# Editing an antibody against an RNA-binding S4 domain

The target is an RNA-binding S4 domain-containing protein from Synechococcales.

Target sequence: MAVRFELRPVAELALPAPRPQRDLHTVEASQRLDAVASAGFGLSRNRMATLIREGAVRINWKVVTSPSRELAVGERVQLEGRGELRVEGVSETKRGCWRIHLIRS

Starting antibody Fv, numbered sequentially along each chain: VH: EVQLVESGGGLVQPGGSLRLSCAASGFDLEDRSIHWVRQAPGKGLEWVAYIFALIELTSYADSVKGRFTISADTSKNTAYLQMNSLRAEDTAVYYCARMNKYYGNIFDYWGQGTLVTVSS VL: DIQMTQSPSSLSASVGDRVTITCRASQSISNFLAWYQQKPGKAPKLLIYSASSLASGVPSRFSGSRSGTDFTLTISSLQPEDFATYYCQQGYDLSGPWTFGQGTKVEIK

Computed backbone of the complex, before any changes:
Amino acid sequence: MAVRFELRPVAELALPAPRPQRDLHTVEASQRLDAVASAGFGLSRNRMATLIREGAVRINWKVVTSPSRELAVGERVQLEGRGELRVEGVSETKRGCWRIHLIRS
Amino acid sequence: EVQLVESGGGLVQPGGSLRLSCAASGFDLEDRSIHWVRQAPGKGLEWVAYIFALIELTSYADSVKGRFTISADTSKNTAYLQMNSLRAEDTAVYYCARMNKYYGNIFDYWGQGTLVTVSS
Amino acid sequence: DIQMTQSPSSLSASVGDRVTITCRASQSISNFLAWYQQKPGKAPKLLIYSASSLASGVPSRFSGSRSGTDFTLTISSLQPEDFATYYCQQGYDLSGPWTFGQGTKVEIK
């Protein structure tokens, strides 16, 4: 038997687990809510625009109905039933597109 | 004109089953979340379940999980609540309601309600 | 689950009285609060959305306000047709359950 196991202290196991998060990276022509959120939540752009217009999307917990609303670093996007995206970073590419780092939780 | 019309209520014995229908008109049911809200005699309103067919979401109150199933037939513009293993405490008027998410997740249209009575 | 505590459970008032009904949320819900009126044998009817916005066709004697997690429905001059039960409802939750207050029955003398 070549494997040793060490038990972790019970106090570390009693700490709350961090919320599950996924790092997502996308390149979009713009920082529009519909483009970024469709990529972040894994929905078609048309379906995402419908959800936004119906009021199913919030930015920083405020209802936003404009699919063209531009996202900024630090904003949090909430979608009913799909969780939250946090805009972690935005940078311009050489081609004039935007590289966007999202945290999905 | 937006309308919601419930049907399928009636008298059923404990442990029995019943299916409620909510026929929608004046809007596409697929594009809105459709809810069931019930009211026991002389009691308040209790949210039961919803379906948001556009993004394939359903959710249930803890009191009905595992016993009730919500579904929709978008070609008939109709939502359904299949109620199984019914108990006396399920006795209520069952309302179908449309949620308006634009105005902050409020119920802007309600049906007339259908009475479900669970007794021996 | 977000609990909505509504008070009083019932009240009696005269025509012309100012009536207030309160609702307290168990956590912050921003302004995502609605008020409904329900008359006997009828479905609830929306009165107020977003804590203070008057729904279409609702008389101006109805108003809503918010202070933190405390919400108030006010009827400035009670009318005979205002005999009903009133419910608050939180719309903050994005996946449910959407919870209601226990209701306030308003009786007119």

All structures here are computed, and every verdict on binding comes from a prediction of the interface, not a measurement.

## 1. What do VH L57->F, VL F32->A and VL Y92->I do?

Result: They are predicted to weaken binding, so the starting design stays the parent. In that design, VH L57 rests against target G81, VL F32 covers target R58 and V63, and VL Y92 touches target W61 while its backbone hydrogen-bonds to R58. The variant cannot be placed reliably, though losing aromatic cover around R58 is a plausible cost.

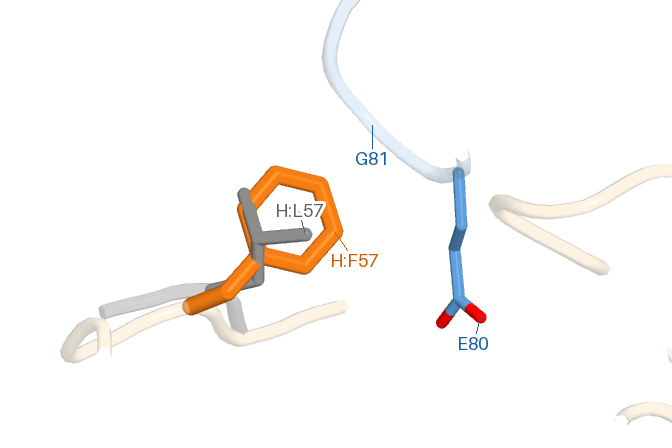
VH L57->F overlaid on the parent's pose near target E80 and G81, with the old side chain gray, the new one orange and target residues blue. The close-ups each come from a single predicted structure, whose polar contacts are dashed; the text goes by what most predictions agree on, which may be fewer bonds.

## 2. How does the parent respond to VH D31->G, I55->H and K101->R?

Result: Predicted binding weakens, and the edits are dropped. VH D31 only grazes target E54, but VH I55 lies against hydrophobic target L51, and VH K101 forms a salt bridge with target E80. Histidine is more polar than isoleucine, and arginine keeps the charge in a bulkier form. Without a trustworthy pose, neither can be singled out.

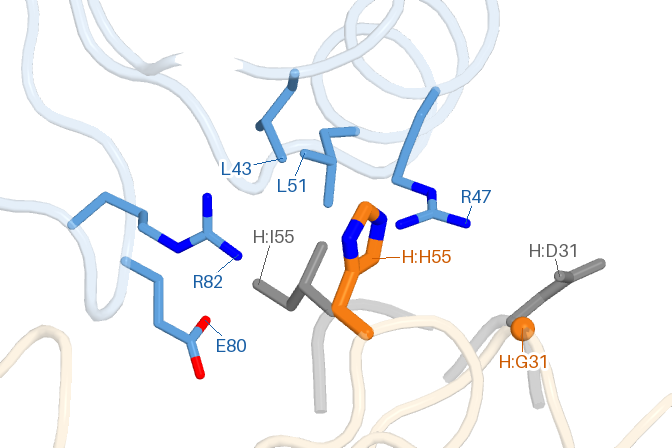
VH I55->H and D31->G overlaid on the parent's pose near target R47, L51 and E80.

## 3. What about VH L57->H and Y102->H with VL G91->Q and L94->Q?

Result: This set is predicted to weaken binding and is discarded. In the parent, VH L57 and Y102 touch target G81 and T65 respectively, the VL G91 backbone hydrogen-bonds to target R58, and VL L94 nestles among target R58, W61, Q78 and E80. The new pose is uncertain, but polar replacements may suit these close contacts poorly.

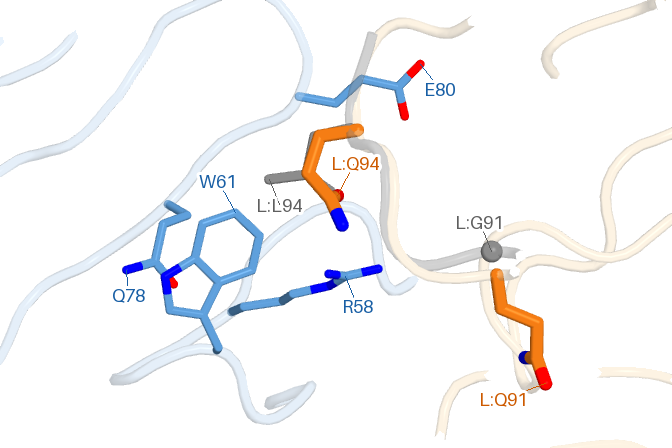
VL L94->Q and G91->Q overlaid on the parent's pose near target R58, W61, Q78 and E80.

## 4. What happens with VH Y102->L alone?

Result: The edit is predicted to strengthen binding, and this design becomes the parent. The tyrosine touches target T65 and makes a backbone hydrogen bond with target E54. Leucine gives up both and settles against E54 and G55, while VL L94 gains a backbone hydrogen bond with target G81. The smaller side chain may let the whole interface seat better.

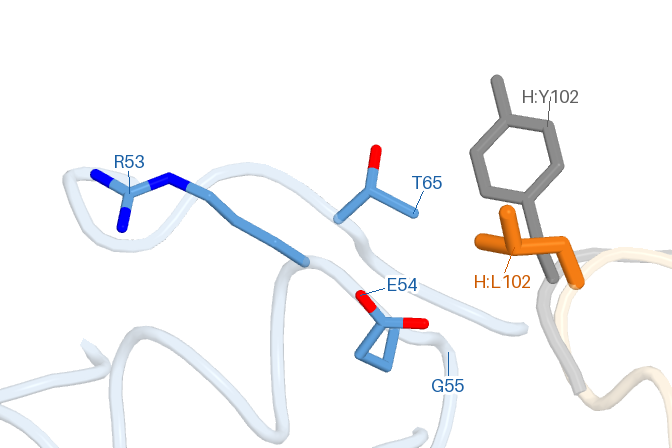
VH Y102->L beside target E54, G55 and T65.

## 5. Where do VH K101->N, VL F32->P and VL L94->R lead?

Result: Binding is predicted to weaken sharply, so the parent stands. No dependable pose emerges. Asparagine lacks the charge that pairs VH K101 with target E80, proline removes the aromatic ring over target R58, and arginine at VL 94 would bring positive charge near that same R58. Any of these could contribute.

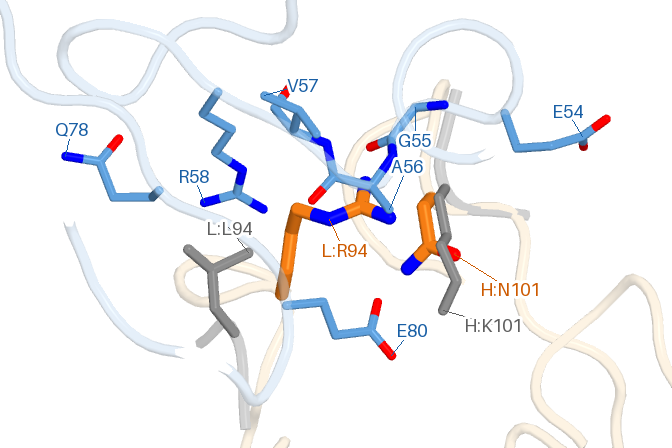
VL L94->R and VH K101->N overlaid on the parent's pose near target A56, R58 and E80.

## 6. What comes of VH R32->K and L54->I?

Result: The pair is predicted to strengthen binding and is carried forward. Lysine keeps the salt bridge with target E54 and adds close packing against it. At VH 54, contact shifts from target T50 and L51 to R47 and T50, and VH F52 picks up target A56. Both edits preserve the chemistry, suggesting a better fit of shape.

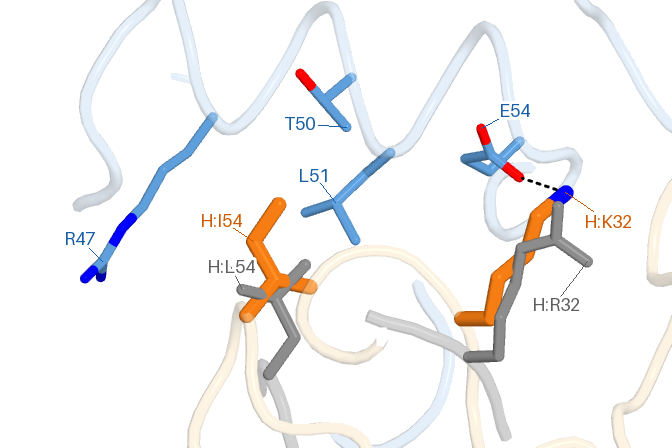
VH L54->I and R32->K beside target R47, T50, L51 and E54.

## 7. How do VH I55->V, VL F32->A and VL G91->V fare?

Result: Predicted binding falls steeply, and none is kept. In the parent, VH I55 touches target L43 and L51 and hydrogen-bonds through its backbone to target R82, while VL F32 and G91 engage target R58. The variant's placement is unreliable, but the edits trim hydrophobic surface at VH 55 and VL 32 and may crowd VL 91.

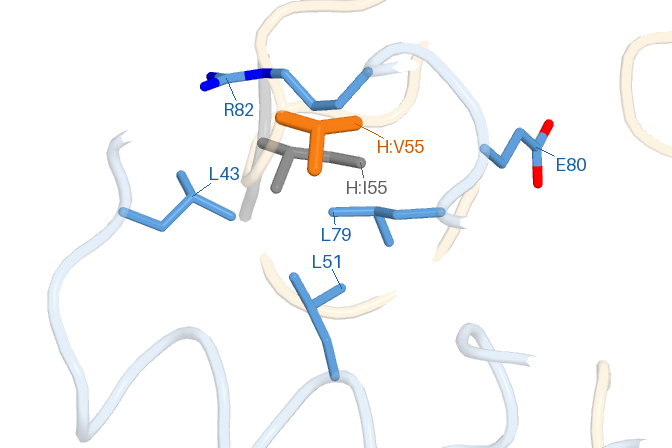
VH I55->V near target L43, L51 and R82.

## 8. What do VH I54->T and VL L94->T change?

Result: Together they are predicted to weaken binding greatly, leaving the parent in place. VH T54 loses target T50 and only brushes R47 and L51. VL T94 keeps target R58, W61 and the backbone bond with G81, but no longer reaches Q78 or E80. VH K32 also loosens against target E54. Small, polar threonine appears to underfill one or both sites.

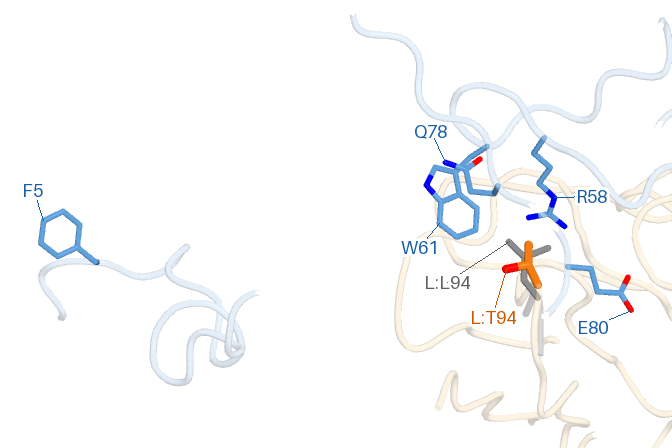
VL L94->T near target R58, W61, Q78 and E80.

## 9. What follows from VH D31->E, F52->L and L57->F with VL L94->I?

Result: This combination is predicted to strengthen binding, giving a new parent. The longer VH E31 reaches target T50, despite sitting near the like-charged E54. VH L52 keeps only target E80, VH F57 stays against target G81, and VL I94 holds target R58, Q78 and E80 but loses W61 and the G81 backbone bond.

Elsewhere, VH E30 gains a salt bridge with target R47, and VH Y50 and I55 close in on target E80 and G81. VL contacts around target R58, W61 and V63 thin out. The gains on VH may outweigh those losses, but no single edit can take the credit.

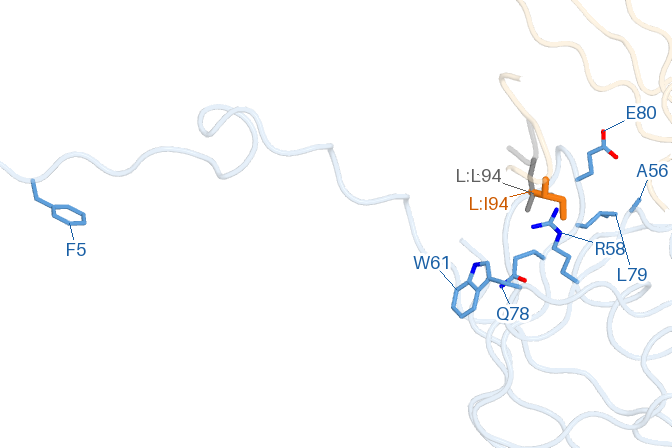
VL L94->I near target R58, W61, Q78 and E80.

## 10. What is the effect of VH Y50->W, I54->V and L102->I?

Result: Much weaker binding is predicted, and the parent is retained. VH W50 touches target E80 and G81 but loses tyrosine's hydrogen bond to E80. VH V54 loses target T50, and the salt bridge from VH E30 to target R47 disappears. VH I102 adds target T65 and some VL contacts return, apparently without making up for the lost polar interactions.

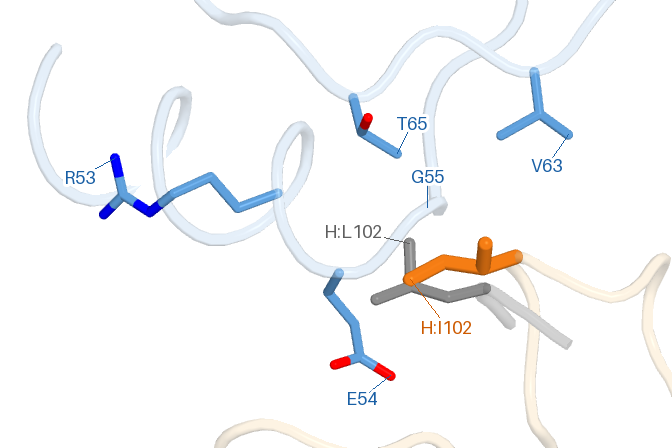
VH L102->I near target E54, G55 and T65.

## 11. How do VH K101->A and VL G91->F play out?

Result: They are predicted to weaken binding substantially and are set aside. VH A101 keeps target G55 but loses A56 and the salt bridge with E80, and the hydrogen bond from VH Y50 to E80 goes too. VL F91, like the glycine, hardly meets target R58. VH S33 and N105 form new hydrogen bonds to target E80 and R58, but these probably cannot replace the charge pair.

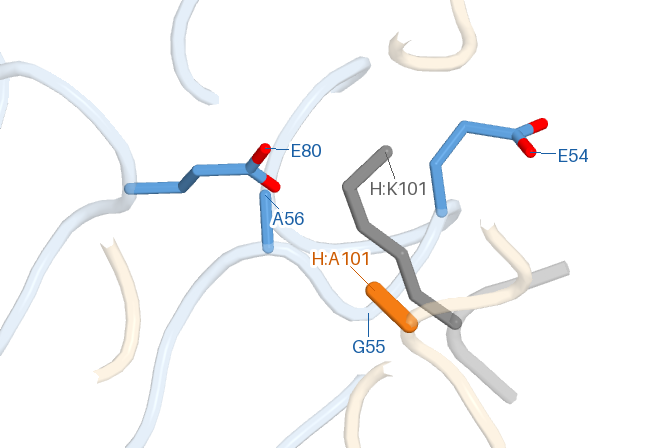
VH K101->A near target G55, A56 and E80.

## 12. What does VL F32->W do on its own?

Result: Tryptophan is predicted to strengthen binding and joins the parent. The phenylalanine by now only skims target R58, whereas the larger ring lies against both R58 and V63. It likely bridges the gap, offering an aromatic face to the arginine and hydrophobic surface to the valine.

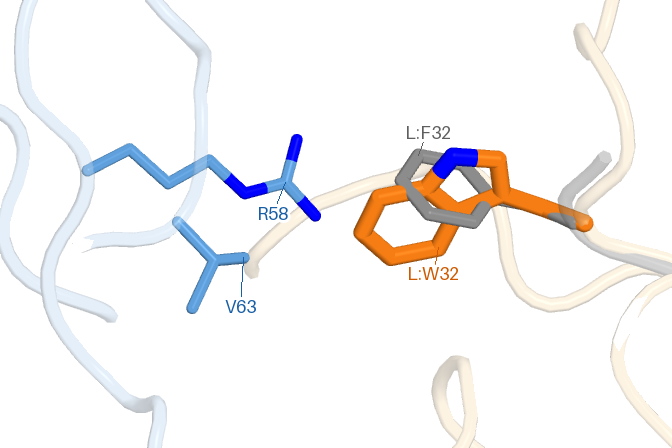
VL F32->W beside target R58 and V63.

## 13. What about VL N31->D, G91->A and W98->V?

Result: Predicted binding strengthens, and all three edits are adopted. VL 31 and 91 have no consistent target contact before or after, and VL 98 loses its faint touch on target E80. VH S33 gains a hydrogen bond to E80. The effect may be indirect, since contacts at the edited positions do not explain it.

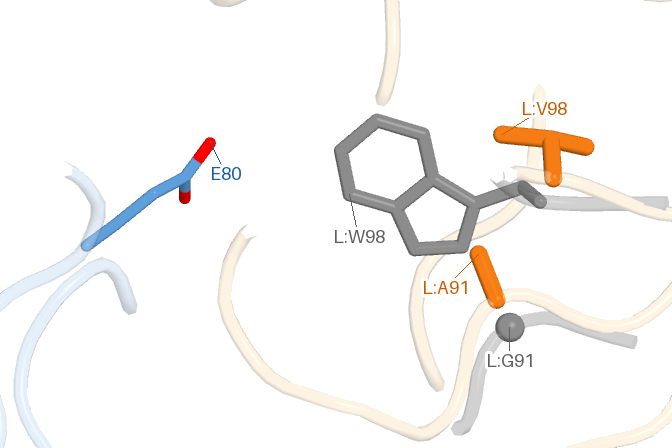
VL W98->V and G91->A with target E80.

## 14. What happens with VH I54->F and VL I94->L?

Result: The pair is predicted to weaken binding markedly, so the parent holds. VH F54 keeps target R47, T50 and L51 and adds a backbone hydrogen bond to R47. VL L94, however, loses target R58, Q78 and L79, keeping only E80. VH L52 leaves E80, and VL S95 loses its hydrogen bond to the target G81 backbone. Leucine serves at VL 94 in earlier parents, so the bulkier VH F54 may be shifting the fit.

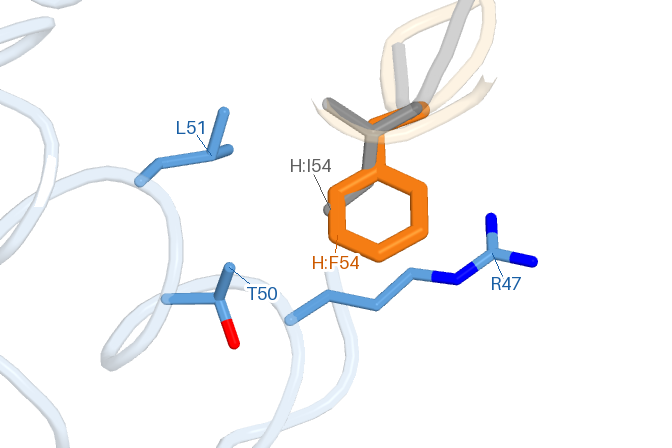
VH I54->F beside target R47, T50 and L51.

## 15. Where do VH L52->F and VL I94->G leave the design?

Result: Predicted binding is about unchanged, and the parent is kept. VH F52 adds target L51 and A56 to its contact with E80. VL G94 gives up the isoleucine's packing against target R58, Q78, L79 and E80, and the VL S95 hydrogen bond is lost. One edit may offset the other.

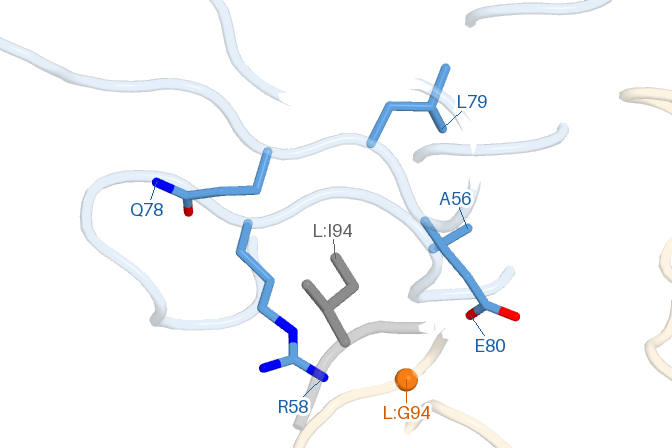
VL I94->G near target R58, Q78, L79 and E80.

## 16. What do VH K32->R, Y50->N and F57->L bring?

Result: They are predicted to weaken binding considerably and are not kept. VH R32 preserves the salt bridge with target E54, and VH L57 touches target E80 and G81. VH N50 still hydrogen-bonds to E80 but lacks tyrosine's packing, while VH S33 and L52 lose their hold on E80. A looser enclosure of that glutamate is a plausible cause.

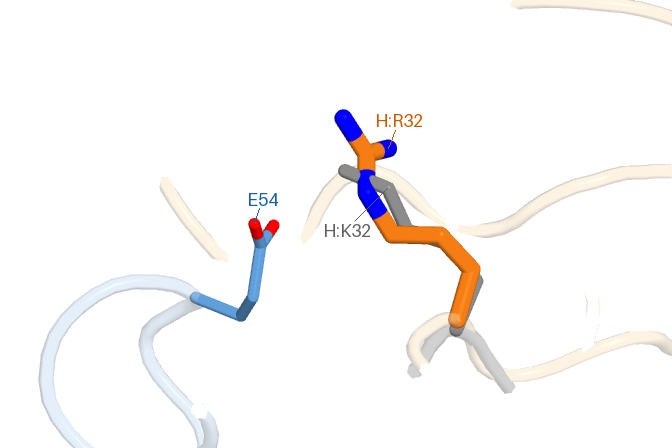
VH K32->R beside target E54.

## What this target wants from a binder

Design 13 is the best overall, predicted to bind far more strongly than the start, with a confidently modelled interface. It carries the edits from designs 4, 6, 9, 12 and 13.

Final sequence: VH: EVQLVESGGGLVQPGGSLRLSCAASGFDLEEKSIHWVRQAPGKGLEWVAYILAIIEFTSYADSVKGRFTISADTSKNTAYLQMNSLRAEDTAVYYCARMNKLYGNIFDYWGQGTLVTVSS VL: DIQMTQSPSSLSASVGDRVTITCRASQSISDWLAWYQQKPGKAPKLLIYSASSLASGVPSRFSGSRSGTDFTLTISSLQPEDFATYYCQQAYDISGPVTFGQGTKVEIK

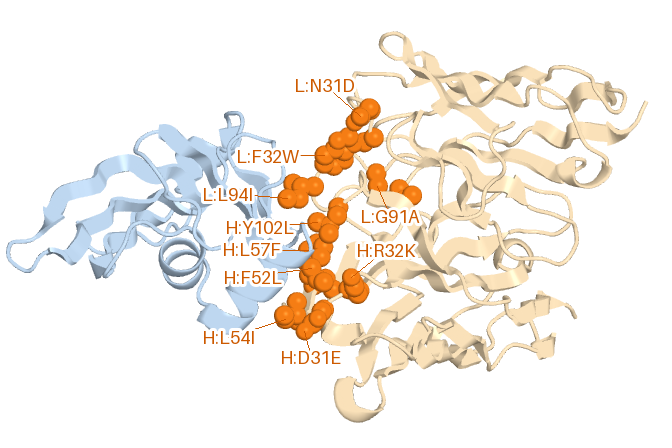
The final complex, with the target pale blue, the binder pale orange and side chains that differ from the start as orange spheres.

The predictions favor lysines facing the target's glutamates: VH K32 at E54 and VH K101 at E80. E80 is further enclosed by VH S33, L52 and Y50, whose tyrosine supplies both a hydrogen bond and packing.

Nearby, they favor medium-sized hydrophobic side chains: VH I54 and I55 over target L43, R47, T50 and L51, and VH L102 against target E54. On VL, they favor a large aromatic, W32, across target R58 and V63, with I94 along target R58 and Q78 to E80. The clearest evidence is for VH L102 and VL W32, each tested alone.

The cautions are less certain because they come from combined edits. The predictions argue against replacing VH K101 or Y50, shrinking or enlarging VH I54, removing the ring at VL 32, going larger than alanine at VL 91, and putting polar side chains at VL 94.